Fitting an antibody to a helical site on mS42

How does an antibody cover greasy side chains when charged ones lie all around them? That is the problem on this mostly helical surface of small ribosomal subunit protein mS42 from Schizosaccharomyces pombe. Burying its leucine, isoleucine and aromatic rings can pay, but its lysines and acids give up water at a cost.

The target sequence: MSFQQRFARALDVGYKNFLSKDAVRNIFAYDNHLRGLVQKECKIHQTPYRVPSDLMVQSASDPARANLFNYSSQLVNHDFFFSGLISPERPSADADLGAINLKPGIDASFGSFGELKSQMVDVGNSVFGDGWLWLVYSPEKSLFSLLCTYNASNAFLWGTGFPKFRTNAIVPLLCVNLWQYAYLDDYGLNGKKMYITKWWDMINWTVVNNRFQATRIESL

The starting antibody Fv: VH: QIQLVQSGSELKKPGASVKVSCKASGYTFRRYTMHWVRQAPGQGLEWIGKINTNTGNPTYAEDFKGRFVFSLDTSVSTAYLQISSLKAEDTAVYFCARDFRTSYGAFDIWGQGTTVTVSS VL: DIQMTQSPSFLSASVGDRVTITCRASQSITSYLAWYQQKPGQPPKLLIYAASSLQSGVPDRFSGSGSGTDYTLTISSLQAEDVAVYYCQQSMRTPYTFGGGTKVEIK

Computed backbone of the complex, before any changes:
Amino acid sequence: MSFQQRFARALDVGYKNFLSKDAVRNIFAYDNHLRGLVQKECKIHQTPYRVPSDLMVQSASDPARANLFNYSSQLVNHDFFFSGLISPERPSADADLGAINLKPGIDASFGSFGELKSQMVDVGNSVFGDGWLWLVYSPEKSLFSLLCTYNASNAFLWGTGFPKFRTNAIVPLLCVNLWQYAYLDDYGLNGKKMYITKWWDMINWTVVNNRFQATRIESL
Amino acid sequence: QIQLVQSGSELKKPGASVKVSCKASGYTFRRYTMHWVRQAPGQGLEWIGKINTNTGNPTYAEDFKGRFVFSLDTSVSTAYLQISSLKAEDTAVYFCARDFRTSYGAFDIWGQGTTVTVSS
Amino acid sequence: DIQMTQSPSFLSASVGDRVTITCRASQSITSYLAWYQQKPGQPPKLLIYAASSLQSGVPDRFSGSGSGTDYTLTISSLQAEDVAVYYCQQSMRTPYTFGGGTKVEIK
Repeated sequence: MSFQQRFARALDVGYKNFLSKDAVRNIFAYDNHLRGLVQKECKIHQTPYRVPSDLMVQSASDPARANLFNYSSQLVNHDFFFSGLISPERPSADADLGAINLKPGIDASFGSFGELKSQMVDVGNSVFGDGWLWLVYSPEKSLFSLLCTYNASNAFLWGTGFPKFRTNAIVPLLCVNLWQYAYLDDYGLNGKKMYITKWWDMINWTVVNNRFQATRIESL
Repeated sequence: QIQLVQSGSELKKPGASVKVSCKASGYTFRRYTMHWVRQAPGQGLEWIGKINTNTGNPTYAEDFKGRFVFSLDTSVSTAYLQISSLKAEDTAVYFCARDFRTSYGAFDIWGQGTTVTVSS
Repeated sequence: DIQMTQSPSFLSASVGDRVTITCRASQSITSYLAWYQQKPGQPPKLLIYAASSLQSGVPDRFSGSGSGTDYTLTISSLQAEDVAVYYCQQSMRTPYTFGGGTKVEIK
């Protein structure tokens, strides 16, 4: 199923109380533009065209292909962001079902879901410039934490794929897009805090839990 | 139809014990935290605590630690509140309530309430 | 513990009046607030969760607002069936706590 087909309802009606249909359509138009830029960069560098996640990994340590990394990483980040939202096609009640499994770890790491919200809003609003805010899990520390990445950088390669950043792996579970194009249309330049606050209500905790449970099965 | 059905009213003497049941139907029991709330006659609502229906881990408000014990029987989708060494001030209506938004802590479905009366 | 101060404790209004009930938390609860309606002999009924989200099946004359420590439940046009006691409840951290209640009556 194509990226556009997976989000057809959101493109039609938006995300109630979060993003208007026009804002969603503008973000997806930009996503499609980035897909064209990836194709152009593959041609320029004689890199066989592949899915954005493969291109992101292949270009990550290659300064000559920095544009290919930036464009492909941003596409991966968009997919992760939208895939983590409550779908307008499904009942919102089902989106919270995974929270019961996450609650022990969230409480241990942040104190409560309310404290996590407070920290994500405060940290996200303090990011000056464009970037992404992530909820991540460290298997080594058995703790959740927050991570900011700037520009098109991501949490998927933070402790992997980069020799000078080789540390114990972290697992991204959730992200919010803090680039101005994500919130400008509906919230304005001064509305970033409100955008993050409204985004919190749209988190699909079942998706977050599925991402978390996949890491536990893999490590065993 | 989603509902919580509680056991019937209880009349007890001080020092006795009571076990209130709360049977859930119409939804997947272990996916929603269960809470217990009491209301003394003519008074407001008081949170007793909660139990994670997936792990069985209880959390109690400080004033209810010790004599108040939560338990589950997941095979019959039932939560229990047991109160030992009953005191006159335990006289109240006791509610179970489903937390439909574990990430928010809001109670969308409540049991009908069980009146526990403690008198000599 | 987070204390919830609800006001007024009692109010009387006419059918059609706009009614506001306030709830103040002793510390920020970041919109982790619910509003309940309770009629005599009945369990509480959820009206609003997450400070401003209307529960399914609740009339749209009910609305919630506020942030930080200060929250408001508004009934835009009071109806006869709205006679009840109203409670706020915070869920920012355990122990969860309720406001003292507001009894609403028709003049």

All structures and binding outcomes here are computed predictions, not measurements. HC and LC mark the antibody's heavy and light chains, each numbered sequentially, and residues without a prefix belong to the target. Each round makes replacements in the parent, the best design so far.

Round 1. Q: HC R30 grazes I100, and HC K50 lies near the equally positive K103. What do HC R30→T and HC K50→W do? A: Predicted affinity increases greatly, and both are carried forward. HC W50 rests against K103, HC T30 still grazes I100, and HC T33 now meets I100, though HC N54 loses its hydrogen bond to N101. Trading charge repulsion for a ring beside the lysine is the likely benefit, but neither replacement is tested alone.

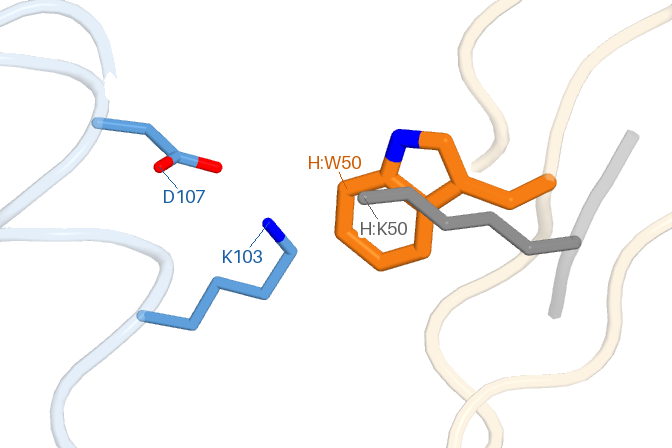
HC K50→W beside K103 and D107, with the old side chain gray, the new one orange and target residues blue. The close-ups each come from a single predicted structure, whose polar contacts are dashed; the text goes by what most predictions agree on, which may be fewer bonds.

Round 2. Q: HC N52 makes only faint contact with I100 and P104. How does HC N52→D fare? A: It is predicted to be severely damaging, so the parent stays. The model finds no reliable placement for the antibody, leaving no contacts to interpret. Holding a charge beside nonpolar residues may be costly.

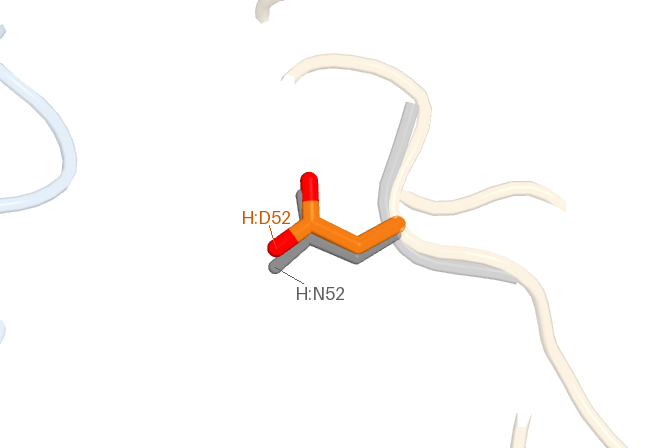
HC N52→D, with the parent laid onto the variant's pose and no target residue near enough to draw.

Round 3. Q: HC S103 hydrogen-bonds to D96 through both backbone and side chain and touches F113 and W205. LC T30 lies against K117, with a backbone hydrogen bond to it. What about HC S103→V with LC T30→N? A: Predicted binding is essentially unchanged, and neither is kept. The valine gives up the side-chain bond but adds packing against D96 and W200, while the asparagine gains a bond to S118. Gains and losses may cancel.

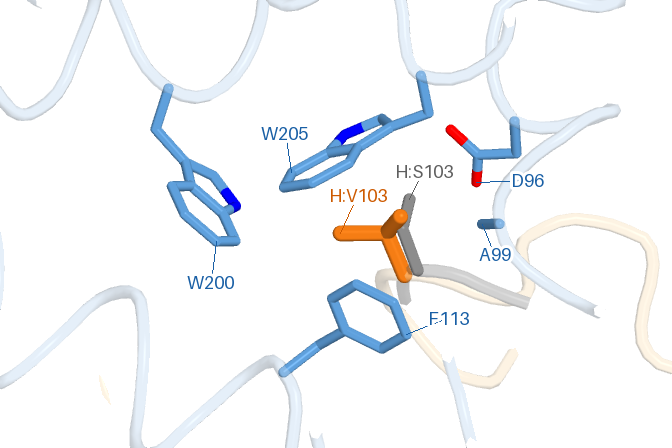
HC S103→V among D96, A99, F113, W200 and W205.

Round 4. Q: HC T102 touches A99 and K103 and makes a backbone bond to D96, while LC R93 forms a salt bridge with E115. What follows from HC T102→I and LC R93→N? A: The pair is predicted to be tolerated, without displacing the parent. The isoleucine additionally reaches I100, and the asparagine hydrogen-bonds to S112 and E115, perhaps making up for the lost salt bridge.

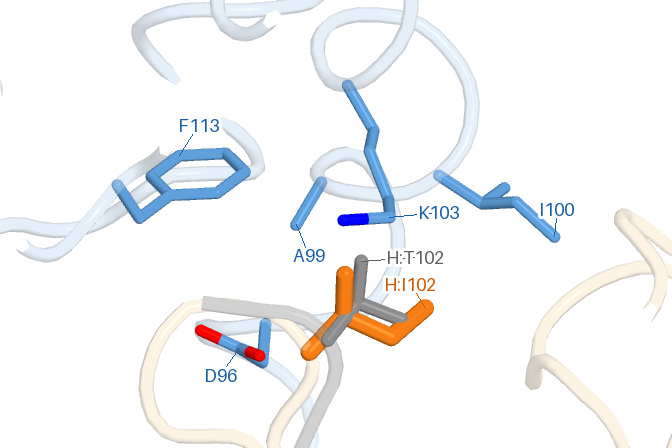
HC T102→I with D96, A99, I100, K103 and F113.

Round 5. Q: HC T102 sits by D96, A99 and K103, and LC T30 by K117. What happens with HC T102→F and LC T30→Y? A: The modelled interface deteriorates sharply, and both are dropped. No trustworthy pose emerges. Since both positions make backbone bonds to the target, a ring may be too bulky at either, but the effects cannot be separated.

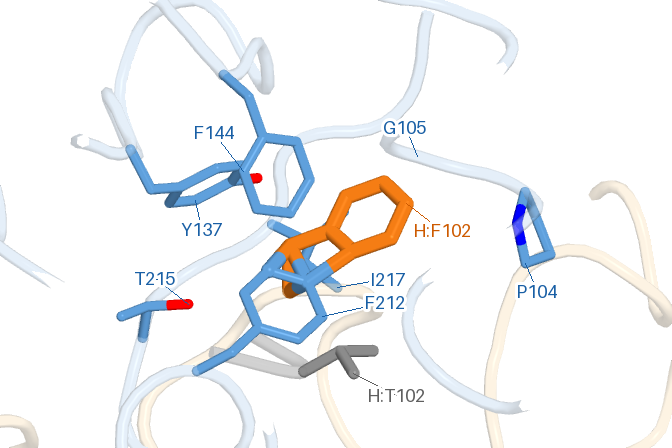
HC T102→F, with the parent laid onto the variant's pose, near target residues including P104, Y137, F144 and F212.

Round 6. Q: LC T30 contacts K117, and LC M92 covers G114 and E115 while making a backbone bond to S112. How do LC T30→S and LC M92→Y fare? A: This is a better predicted binder and becomes the parent. The earlier contacts remain, both new residues hydrogen-bond to S118, and the tyrosine also leans on it. Fuller engagement of S118 plausibly explains the joint gain.

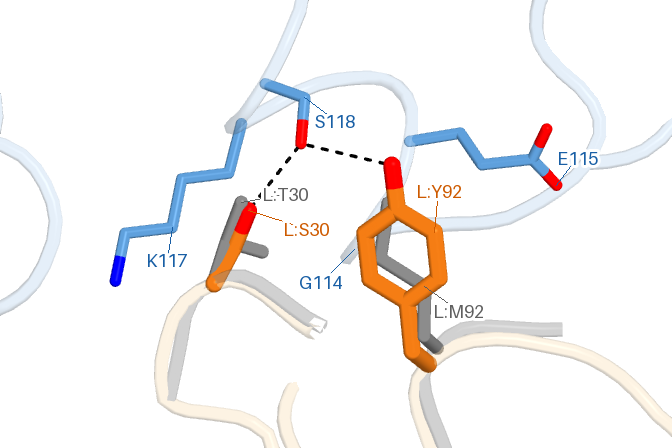
LC M92→Y and LC T30→S beside G114, E115, K117 and S118.

Round 7. Q: HC R31 rests on L97, and LC Y92 engages S112, G114, E115 and S118. What do HC R31→Q and LC Y92→N bring? A: Predicted binding is reduced, so the parent stands. The glutamine keeps L97 and the asparagine bonds to E115, but LC N92 and LC S30 both lack the parent's bonds to S118. That loss, along with the ring's packing, is the likeliest cause, though the HC replacement may contribute.

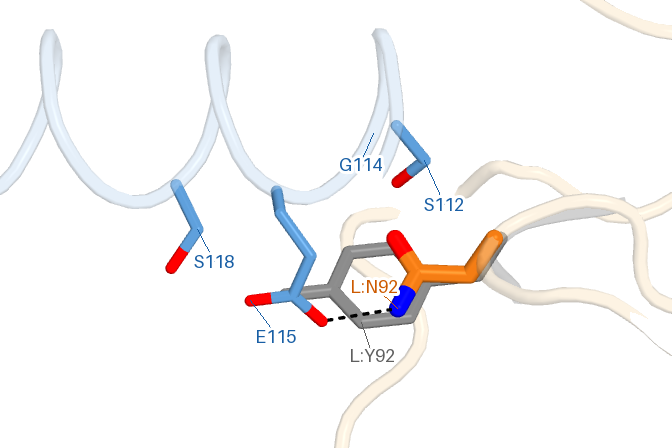
LC Y92→N with S112, G114, E115 and S118.

Round 8. Q: HC N52 skims I100 and P104, and HC R101 lies against D96. What comes of HC N52→W with HC R101→N? A: Predicted affinity stays about level, and neither is adopted. The tryptophan covers I100, K103 and P104, but HC T33 and HC N54 lose their packing with I100, and HC N101 hardly reaches D96. Contact seems merely redistributed. Because a large ring fits, the aspartate's trouble in round 2 probably lies in its charge.

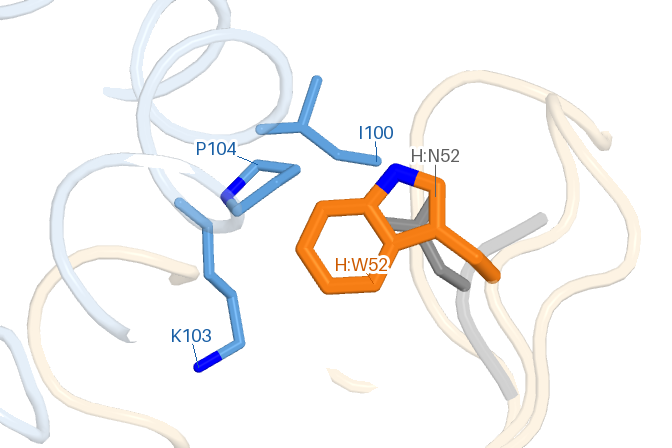
HC N52→W beside I100, K103 and P104.

Round 9. Q: HC Y32 sits against L97. What does HC Y32→D do? A: It gives a far poorer predicted binder and is discarded. The complex can no longer be modelled with confidence. A reasonable inference is that a small, charged side chain cannot stand in for a ring beside leucine.

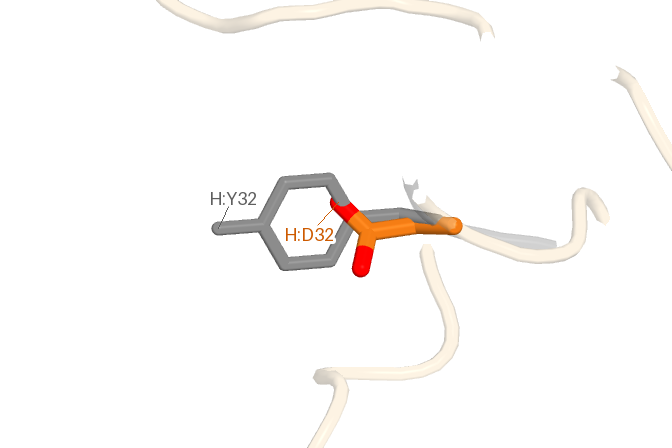
HC Y32→D, with the parent superimposed on the variant's pose and no target residue close enough to show.

Round 10. Q: HC R31 touches L97, and HC T102 meets D96, A99 and K103. How about HC R31→F with HC T102→I? A: Predicted affinity decreases, and the parent is retained. The isoleucine again adds I100, while the phenylalanine only brushes L97 and I100. The isoleucine is tolerated in round 4, so suspicion falls on the phenylalanine, although the differing backgrounds leave this unproven.

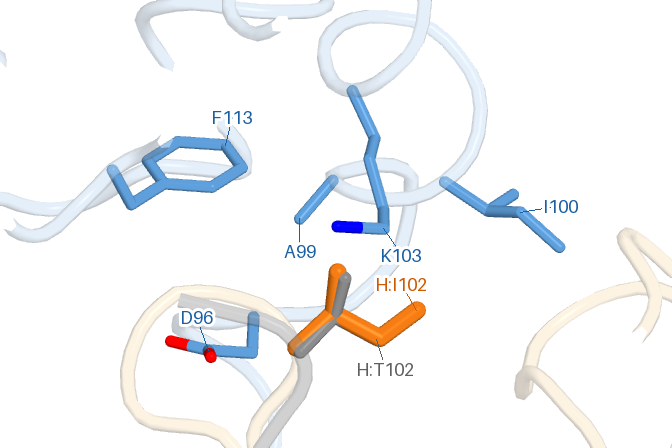
HC T102→I among D96, A99, I100, K103 and F113.

Round 11. Q: HC R31 contacts L97, and HC T33 contacts I100. What results from HC R31→N and HC T33→Y? A: The modelled interface improves, and both enter the parent. The asparagine retains L97, and the tyrosine spans I100 and K103, while HC N54 slips off I100. A second ring along the lysine may be what helps, but the credit belongs to the pair.

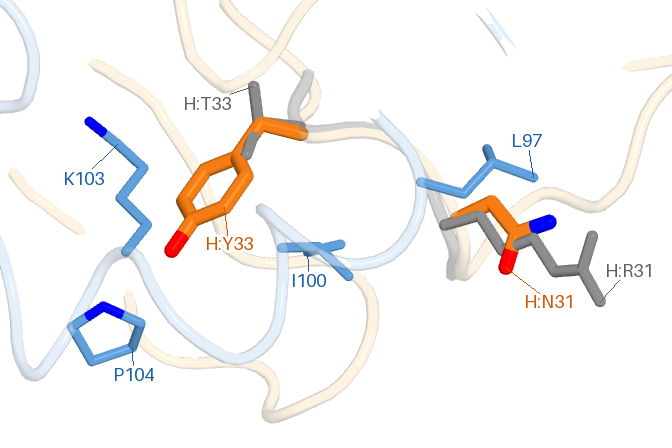
HC T33→Y and HC R31→N with L97, I100, K103 and P104.

Round 12. Q: HC R101 rests on D96, while LC Y32 lies across F113, G114 and K117 and hydrogen-bonds to W200. What is the effect of HC R101→M and LC Y32→H? A: The pair is predicted to be damaging and is set aside. The histidine keeps G114 and K117 but loses F113 and W200, and the methionine scarcely meets D96. Either the smaller ring or the loss of positive charge near the aspartate could be responsible.

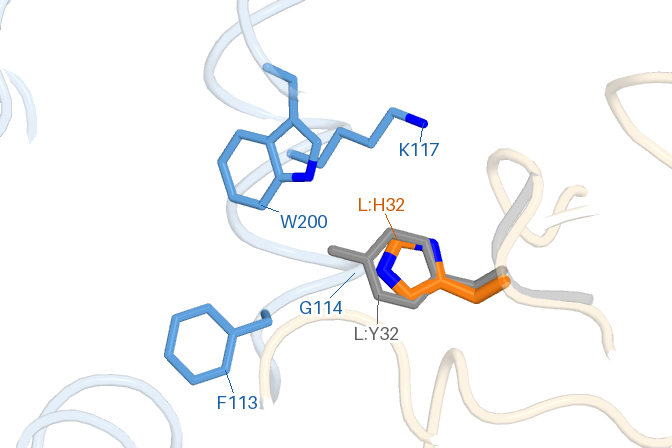
LC Y32→H beside F113, G114, K117 and W200.

Round 13. Q: HC T30 brushes I100, and LC Y32 engages F113, G114, K117 and W200. Where do HC T30→V and LC Y32→T lead? A: Predicted binding is greatly reduced, and the parent stays. The valine still brushes I100, but the threonine keeps only a glancing contact with G114. The backbone bond from HC S103 to D96 is among the losses elsewhere. Together with round 12, this suggests the site needs the tyrosine's reach.

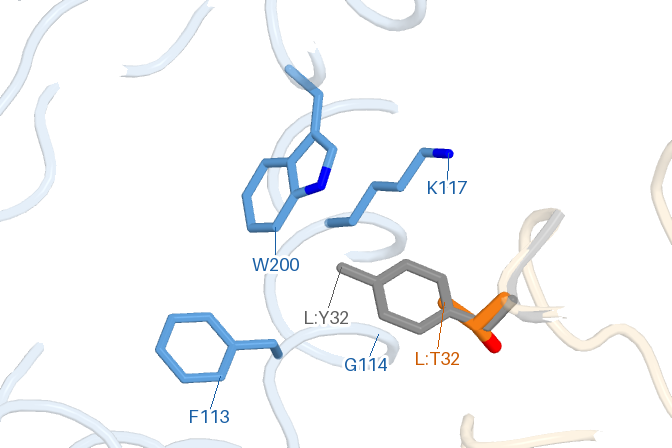
LC Y32→T with F113, G114, K117 and W200.

Round 14. Q: HC T30 and HC T53 each just reach I100. What do HC T30→F and HC T53→V change? A: The modelled interface is about as good as before, and neither is kept. Both new side chains remain at the fringe of I100, probably too peripheral for extra hydrophobicity to pay.

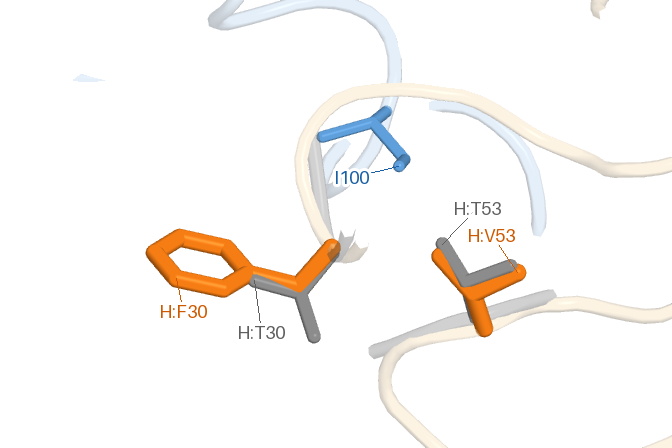
HC T30→F and HC T53→V near I100.

The best design overall comes from round 11 and is a far better predicted binder than the start. It carries HC R30→T, HC R31→N, HC T33→Y, HC K50→W, LC T30→S and LC M92→Y.

Its sequence: VH: QIQLVQSGSELKKPGASVKVSCKASGYTFTNYYMHWVRQAPGQGLEWIGWINTNTGNPTYAEDFKGRFVFSLDTSVSTAYLQISSLKAEDTAVYFCARDFRTSYGAFDIWGQGTTVTVSS VL: DIQMTQSPSFLSASVGDRVTITCRASQSISSYLAWYQQKPGQPPKLLIYAASSLQSGVPDRFSGSGSGTDYTLTISSLQAEDVAVYYCQQSYRTPYTFGGGTKVEIK

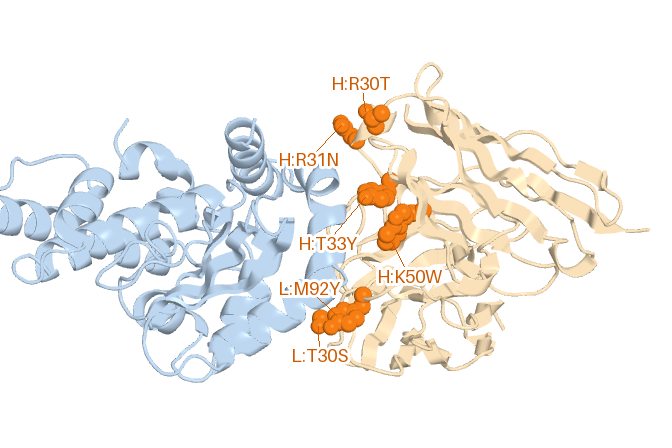
The whole final complex, with the target pale blue, the antibody pale orange and side chains that differ from the start as orange spheres.

So what does this target want? The predictions favor aromatic rings along the stretch from L97 to K103: HC Y32 on L97, HC Y33 across I100 and K103, and HC W50 against K103. The HC's third binding loop holds the acids, with backbone bonds from HC T102 and HC S103 to D96, HC R101 alongside, and a hydrogen bond from HC Y104 to D201. Branched nonpolar side chains appear acceptable at HC 102 and 103, with no evident gain.

On the LC, the predictions favor tyrosine at 32 to reach F113 and W200, tyrosine at 92 and a small polar residue at 30 to engage S118, and a polar partner for E115 at 93. They argue against acids at HC 32 and 52. Less directly, since the evidence comes from paired replacements, they disfavor positive charge at HC 50, smaller side chains at LC 32 and 92, phenylalanine at HC 31, and rings placed together at HC 102 and LC 30.